# Tuning a nanobody against the acetyltransferase YpeA

The nanobody covers a patch of the acetyltransferase YpeA formed by an N-terminal strand, the acidic start of the following helix, and a neighbouring helix end and loop.

Target sequence: MNDSRIRAAGPEDLDAVLAFWKTAAEGTSISDDRPGVERLVTRDPGALILAEDGDELVGTVIAGFDGWRCHLYRLAVHPYHRRQGVGRALLAAAENRFVALGGRRADAMVLVRNETAQHAWRAAGYAAEEQWRRWVKPLA

Starting nanobody: EVQLVESGGGLVQAGGSLRLSCVASGIISLFSRFAWYRQPPGNERDWVATIGYWYHGNADSVKGRFTVSRDNAKNTLYLQMNSLEPEDTATYYCWDTVFMIWGQGTLVTVSS

Predicted structure:
């Protein structure tokens, strides 16, 4: 079975997802630990979306809906599967989920230095909004 | 288009057993993964068990007591629940991970 398949992740997938992100994702989040991702998928089973080729995990995206806004995180594609439409399939699934939930606009945080990612997001119909800054505070 | 309908819920005494069914209508993939979730009264939904083509597994809280299975000829998923406890009281939902749809749920009440 060589065609990528798209599905929602469950808790049984999380060790594989965390290992995948170490290989395929750039940057880390304070919520990338097992308990954080487990809370995500158990509270919102449709939020973490996987792309698989046979038994192999080849991509992820988090399509987070907070009841008001639609946020994309952790869009990552295995290096050997890039430029094969996996990223586009993941985004389509995430956007379809957002539309079904009543979402009207999706956003993503993209590293300023990552020009390759910026080109991919632009090709998918996203545009940078440069008038904003994200302000952050550690809570623990 | 896939639709999921759960059944088999009801009132059962602690220590008892119950078998839930989830009938899938429409076209399903032999490679799909399906899951059981439950929502206790006043609490958030929680994972119970998952079954796919090569995989099945349970949450630690139900390990050894609940068994997930499927009958592909009937497009039906099962959750066999043994040694039920009052803490197992919840609405049980079937979840299709590919189409990302829920069933309507079936209520299980375990009395002491």
């Amino acid at each position: 079975m060589n065609d990528s398949r798209i599905r929602a992740a469950g808790p049984e997938d999380l060790d594989a997802v965390l290992a995948f992100w170490k290989t395929a994702a750039e940057g880390t989040s304070i919520s990338d630990d097992r308990p954080g991702v487990e809370r995500l998928v158990t509270r919102d089973p449709g939020a973490l979306i996987l792309a698989e080729d046979g038994d192999e995990l080849v991509g992820t995206v988090i399509a987070g809906f907070d009841g008001w806004r639609c946020h994309l995180y952790r869009l990552a594609v295995h290096p050997y599967h890039r430029r094969q439409g996996v990223g586009r399939a993941l985004l389509a699934a995430a956007e379809n989920r957002f539309v079904a939930l009543g979402g009207r606009r999706a956003d993503a945080m993209v590293l300023v230095r990552n020009e390759t990612a910026q080109h991919a997001w632009r090709a998918a119909g996203y545009a940078a909004e440069e008038q904003w800054r994200r302000w952050v505070k550690p809570l623990a | 288009e896939v639709q999921l309908v759960e059944s088999g819920g009801g009132l059962v005494q602690a220590g008892g057993s119950l078998r839930l069914s989830c009938v899938a209508s429409g076209i399903i993939s032999l490679f799909s993964r399906f899951a059981w979730y439950r929502q206790p009264p006043g609490n958030e939904r929680d994972w119970v068990a998952t079954i796919g083509y090569w995989y099945h597994g349970n949450a630690d809280s139900v390990k050894g007591r609940f068994t997930v299975s499927r009958d592909n000829a009937k497009n039906t998923l099962y959750l066999q629940m043994n040694s039920l406890e009052p803490e197992d009281t919840a609405t049980y939902y079937c979840w299709d991970t590919v189409f990302m749809i829920w069933g309507q749920g079936t209520l299980v009440t375990v009395s002491s």

All structures and effects described here are computed predictions for the interface, not measurements. Numbering runs sequentially along each chain rather than by an antibody scheme, and residues belong to the binder unless labelled as the target's.

In the starting model, CDR3 meets the strand: Thr97 makes a backbone hydrogen bond with target Ala8, while Met100 lies against target Arg7, Ala8 and Ile49. Arg33 of CDR1 forms salt bridges with target Glu12 and Asp13, and Thr50 of CDR2 hydrogen-bonds to the same glutamate. From the framework, Tyr37 and Trp102 cover target Pro45, Trp47 rests on target Pro11, and Glu44 pairs with target Arg43. This design is the initial running best.

## W54Y/T97I

Here W54Y/T97I is examined. Predicted binding is greatly diminished. Trp54 in CDR2 only grazes target Asp55, whereas Thr97 sits directly against target Ala8. Isoleucine is larger and lacks the hydroxyl, so it may disturb the close approach of the backbones. The variant has no reliable pose, however, so its contacts are unknown.

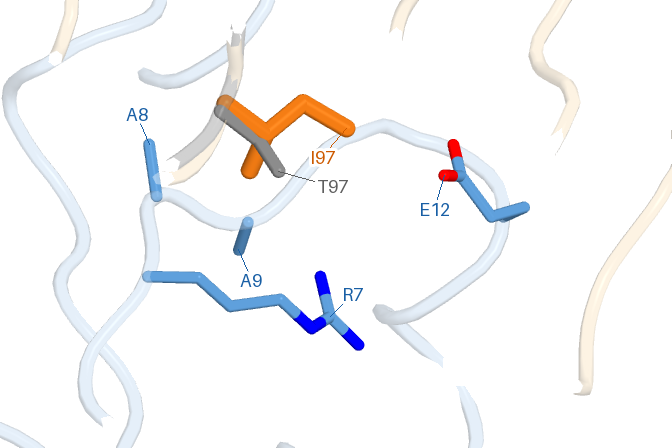
T97I overlaid on the earlier pose, with the old side chain gray, the new one orange, and target Arg7, Ala8, Ala9 and Glu12 blue. Here and below, any dashes link polar atoms that lie close in one sampled model; the description keeps to bonds found in a majority of the models.

## F31L/W54F/Y55P/W95R

With F31L/W54F/Y55P/W95R, the binder is predicted to grip the target far worse, and cannot be placed with confidence. Originally, Phe31 leans on target Arg5, Tyr55 on target Glu12, and Trp95 of CDR3 on target Ala8, Pro45 and Gly46. Arginine would bring a charge to that largely nonpolar patch, and proline could reshape CDR2. Either might contribute to the loss.

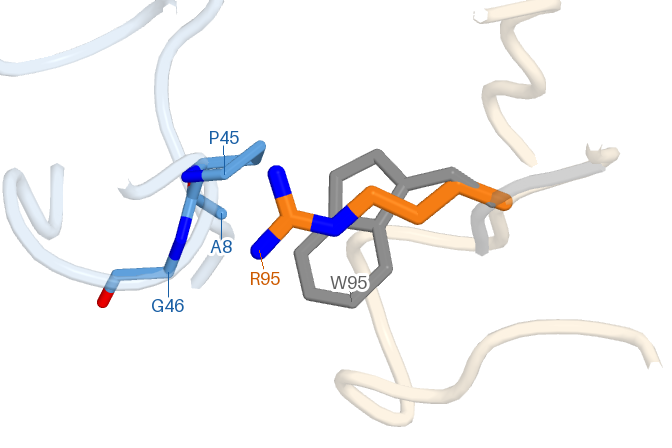
W95R overlaid on the earlier pose beside target Ala8, Pro45 and Gly46.

## T50K/T97V

Were the binder to take on T50K/T97V, the expected result would be a large loss of binding. No dependable pose emerges. Lysine seems a natural partner for target Glu12, but may be too long for the space where Thr50 makes its hydrogen bond. Valine keeps the branched shape of Thr97 beside target Ala8 while removing its hydroxyl.

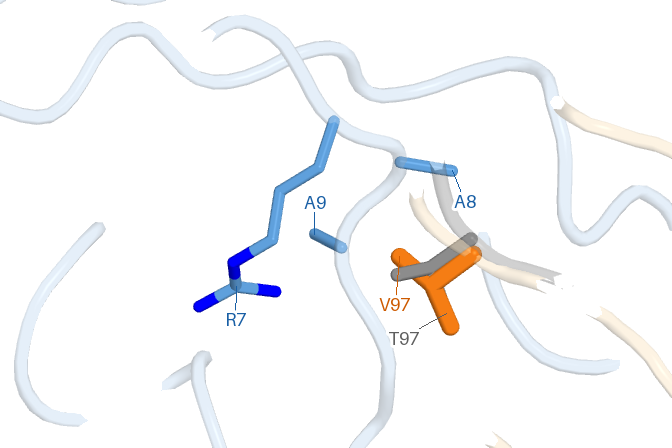
T97V overlaid on the earlier pose near target Arg7, Ala8 and Ala9.

## S29T/R33L/T97I/V98F

With S29T/R33L/T97I/V98F in place, the modelled binder plausibly binds much worse, and its position is uncertain. Leucine cannot reproduce the salt bridges from Arg33 to target Glu12 and Asp13, and isoleucine again adds bulk beside target Ala8. These are likelier causes than replacing Ser29, which has no stable contact, or Val98, which only brushes target Ile6 and Arg7.

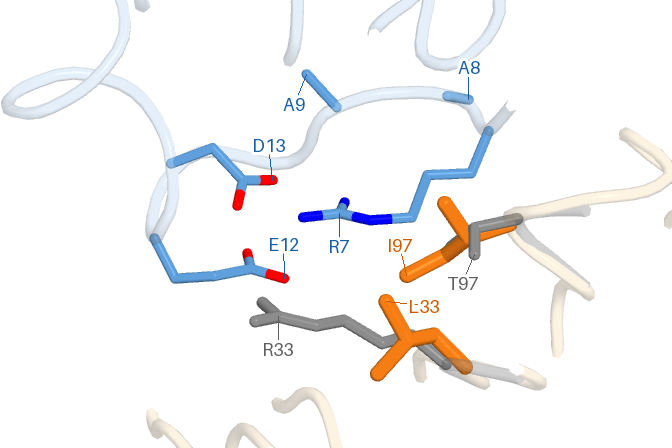
T97I and R33L overlaid on the earlier pose near target Arg7, Ala8, Glu12 and Asp13.

## F31S/R33Y/T97N/M100W

Given F31S/R33Y/T97N/M100W, the variant is expected to fall far short of the running best. It gives up the ring lying on target Arg5 and the charge facing target Glu12 and Asp13. Along the target strand, asparagine replaces Thr97 and a rigid indole replaces the flexible Met100. Without a trustworthy pose, the consequences of each change remain unclear.

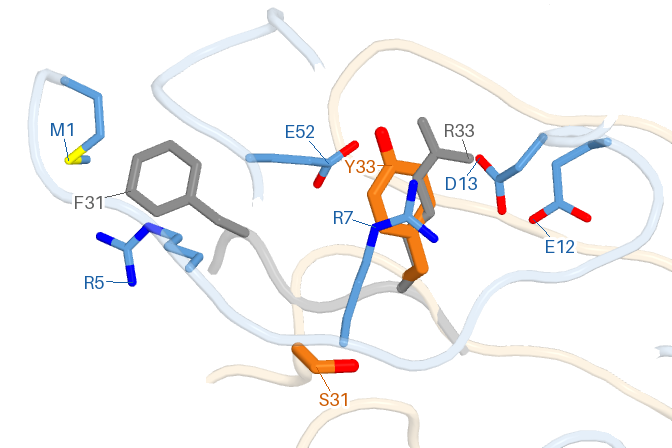
R33Y and F31S overlaid on the earlier pose near target Arg5, Arg7, Glu12 and Asp13.

## T50V/V98L

Here the pair T50V/V98L is examined. Computed binding drops sharply, leaving no reliable pose. Valine is nearly the size of threonine but cannot make its side-chain hydrogen bond to target Glu12. That suggests the hydroxyl matters, although the longer Leu98 near target Ile6 and Arg7 may share responsibility.

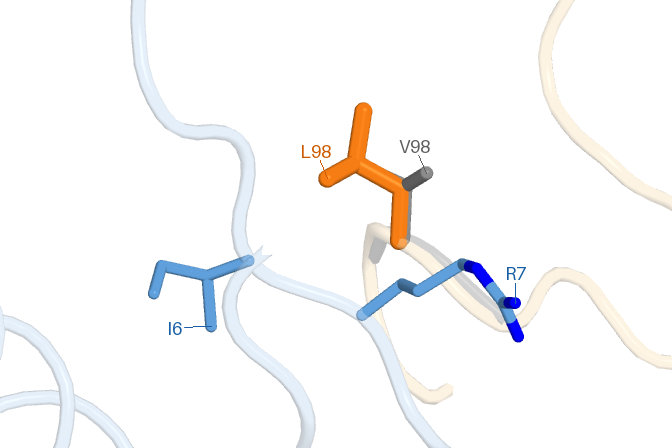
V98L overlaid on the earlier pose beside target Ile6 and Arg7.

## R33Y/T97R

With R33Y/T97R, the predicted grip on the target is much weaker. Tyrosine removes the charge that pairs with target Glu12 and Asp13, and an arginine at position 97 apparently does not compensate. It may be too large for the site by target Ala8, though the model is too uncertain to show new contacts. The starting design remains the running best.

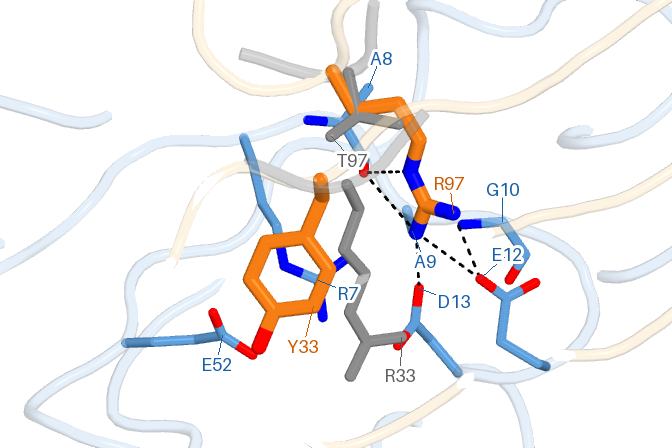
T97R and R33Y with target Arg7, Ala8, Glu12 and Asp13.

## I28G/T97S

Were the binder to adopt I28G/T97S, the predicted result would be an improvement in binding. Ser97 keeps both the backbone hydrogen bond and the packing with target Ala8, while position 28 in CDR1 has no lasting contact before or after. The contacts therefore do not explain the gain. Shedding a methyl group might ease the fit, or glycine might relax CDR1. Both mutations are carried forward.

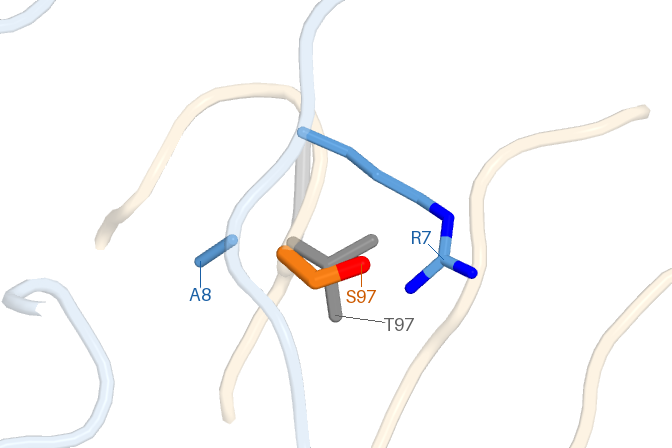
T97S beside target Arg7 and Ala8.

## V98Y/F99A

With V98Y/F99A in place, the binder plausibly binds better, according to the model. Where valine only skims target Arg5, Ile6 and Arg7, Tyr98 lies firmly against them and hydrogen-bonds to target Glu52. A broad ring with a polar tip suits this surface, since arginines offer long flanks for packing. Trp95 also regains the contact with target Ala8 seen at the start. Position 99 has no stable contact in either form. The pair joins the running best.

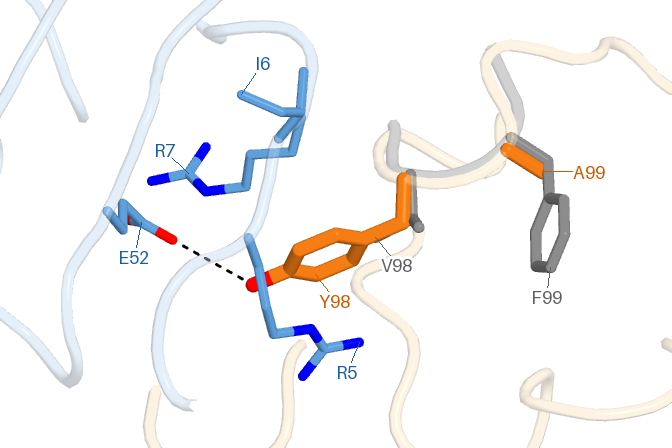
V98Y and F99A with target Arg5, Ile6, Arg7 and Glu52.

## S97L/Y98H

Given S97L/Y98H, the variant is expected to fall short of the running best. Leu97 retains the backbone hydrogen bond to target Ala8 but no longer packs against it. His98 keeps target Arg7 while losing target Arg5, Ile6 and Glu52, and elsewhere Glu44 stops packing against target Arg43. Thinner coverage of the strand is a likely reason for the decline.

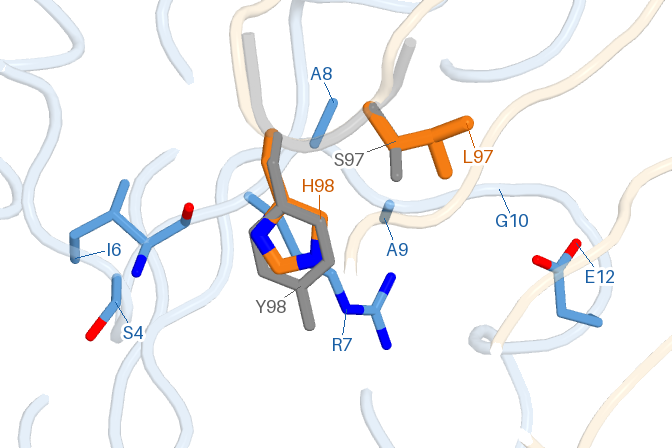
Y98H and S97L near target Ile6, Arg7 and Ala8.

## F31Y/R33E

Here F31Y/R33E is examined. Modelled binding is severely diminished, and no credible pose is found. By now Phe31 only grazes target Arg5. Arg33 sits near the like charge of target Arg7, so reversing its sign could look attractive. Yet glutamate would turn the salt bridge with target Glu12 into a repulsion, which probably outweighs any benefit.

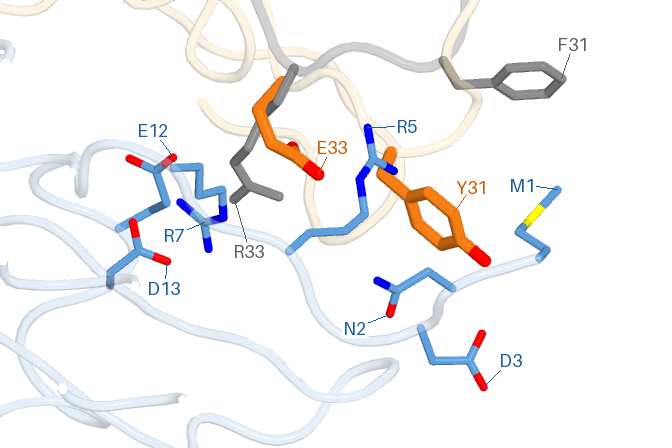
R33E and F31Y overlaid on the earlier pose near target Arg5, Arg7, Glu12 and Asp13.

## W54T/G57Y

With W54T/G57Y, the binder is predicted to grip the target better. Tyr57 in CDR2 packs against target Glu12, where glycine offered no side chain, and position 54 has no steady contact either way. There are costs: Tyr55 leaves target Glu12, Glu44 loses packing against target Arg43, and Tyr98 loses its hydrogen bond to target Glu52. That bond thus appears dispensable, and the new ring may be better placed than Tyr55. Both mutations are kept.

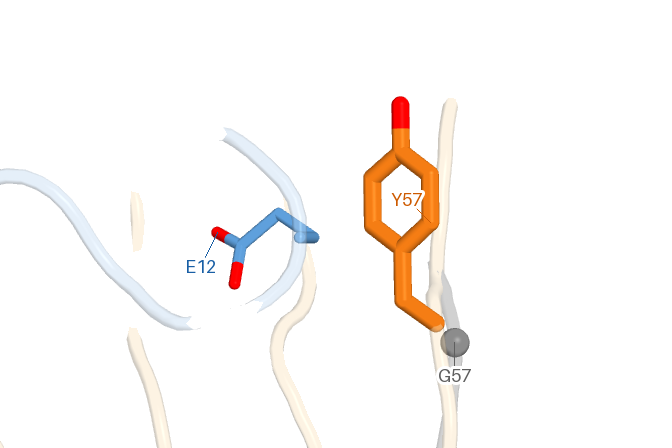
G57Y beside target Glu12.

## F34I/Y53R/H56T/A99L

Were the binder to take on F34I/Y53R/H56T/A99L, computed binding would improve. These positions span all three CDRs, but none touches the target consistently before or after, and Ser97 even loses its packing against target Ala8. The contacts leave the gain unexplained, although an indirect effect on loop shape is possible. This variant becomes the running best.

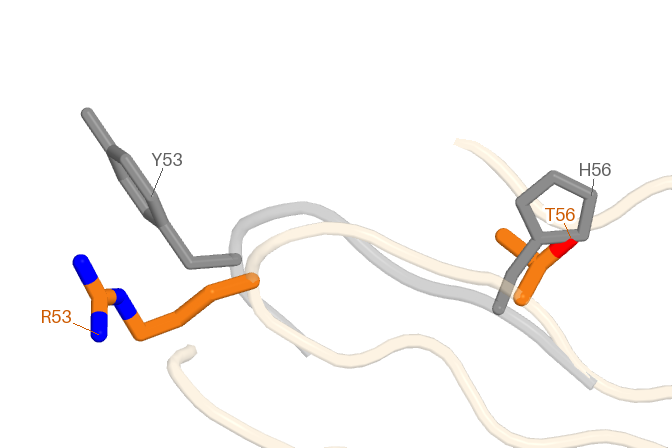
Y53R and H56T, with no target residue close enough to be drawn.

## R33P/T50S/Y57N/Y98F

With R33P/T50S/Y57N/Y98F in place, far weaker binding is predicted, with no settled pose. Arg33, Thr50 and Tyr57 all meet target Glu12, and all change at once. Serine keeps a hydroxyl, but proline removes the charge and asparagine the ring, which plausibly undoes this cluster. Phenylalanine is a milder change to the ring lying along target Arg5, Ile6 and Arg7, but its own effect cannot be separated.

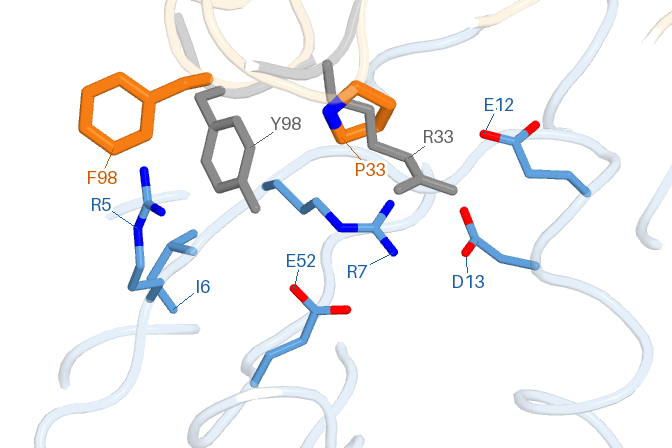
Y98F and R33P overlaid on the earlier pose near target Arg5, Ile6, Arg7, Glu12 and Asp13.

## R33K/T50G/Y57L/Y98T

Given R33K/T50G/Y57L/Y98T, the variant is expected to trail the running best by a wide margin. Lys33 bridges to target Asp13 but no longer to target Glu12, and Gly50 loses that glutamate too. Thr98 only brushes target Ile6 and Arg7. Elsewhere, framework Arg45 loses a hydrogen bond to the backbone of target Arg43, and Trp95 leaves target Ala8.

In return, Leu57 touches target Pro11 as well as Glu12, Tyr55 packs against that glutamate and bonds to its backbone, and Ser97 again rests on target Ala8. These additions seem unable to replace the lost polar anchors and aromatic packing.

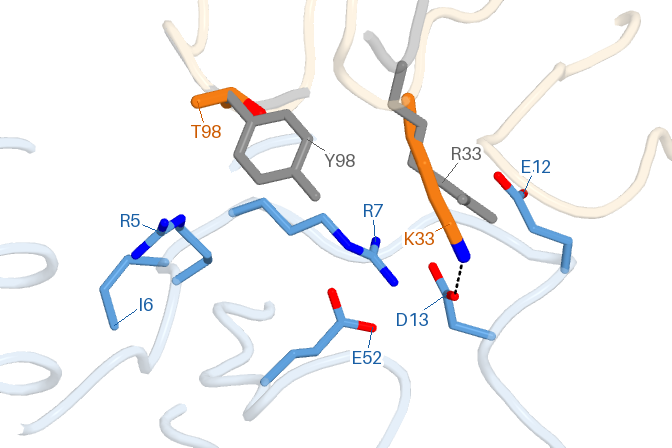
R33K and Y98T with target Arg5, Ile6, Arg7, Glu12 and Asp13.

## L30K/F31L

Here L30K/F31L is examined. Predicted binding is essentially unaffected. Neither CDR1 position holds a stable target contact in the running best or the variant, which probably explains why an added charge and a lost ring are tolerated. The mutations are not kept.

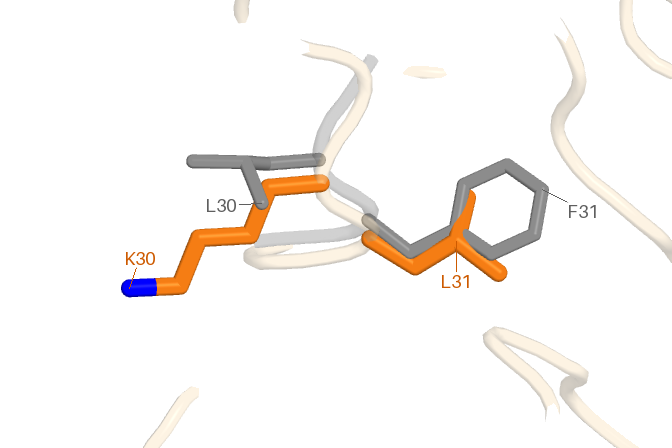
F31L and L30K, with no target residue near enough to be drawn.

## S32I/R53S

With S32I/R53S, the modelled binder grips the target about the same. Position 32 in CDR1 only grazes target Arg5 as either serine or isoleucine, and position 53 stays out of steady contact. The charge of Arg53 therefore seems unnecessary. The running best is unchanged.

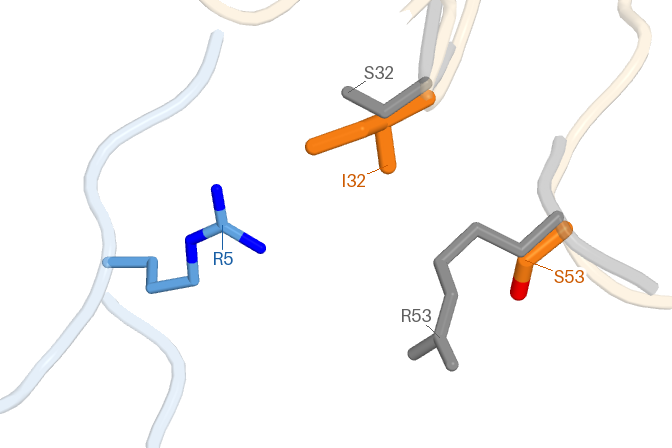
S32I and R53S with target Arg5.

## The combined mutations

The best design overall carries I28G/F34I/Y53R/W54T/H56T/G57Y/T97S/V98Y/F99L. It is predicted to bind far better than the start, and its interface is modelled with confidence.

Final nanobody: EVQLVESGGGLVQAGGSLRLSCVASGIGSLFSRIAWYRQPPGNERDWVATIGRTYTYNADSVKGRFTVSRDNAKNTLYLQMNSLEPEDTATYYCWDSYLMIWGQGTLVTVSS

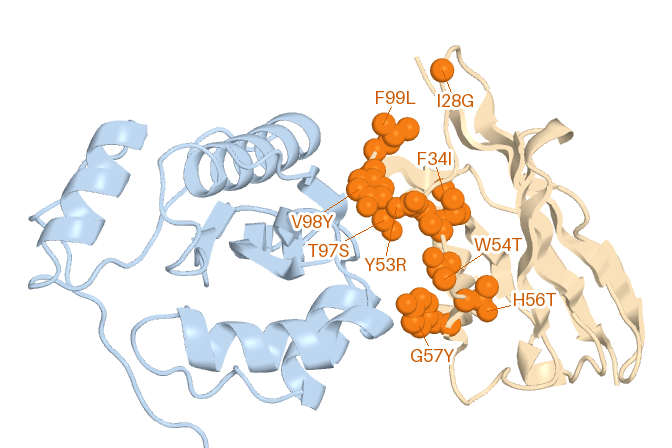
The whole final complex, with the target pale blue, the binder pale orange, and side chains that differ from the start as orange spheres.

## What YpeA wants from a binder

At the acidic helix, the predictions favor Arg33 bridging target Glu12 and Asp13, with Thr50 hydrogen-bonding to the glutamate and Tyr57 packed against it. Every variant replacing Arg33 or Thr50 fares much worse, even with lysine or serine as the respective stand-in, although none changes either position alone.

Along the target strand, they favor a small hydroxyl-bearing residue at position 97, whose backbone pairs with target Ala8, and a tyrosine at 98 spanning target Arg5 to Arg7. The best design also retains Met100 on the strand, Tyr37, Trp95 and Trp102 around target Pro45, Trp47 on target Pro11, and Glu44 and Arg45 at target Arg43. Those framework residues are never varied, so their value is inferred from contacts alone.

Positions 30 to 32 and 53 appear tolerant in the final design. The predictions argue against bulk at 97, a smaller side chain at 98, a charge at 95, and especially any loss of the polar partners of target Glu12.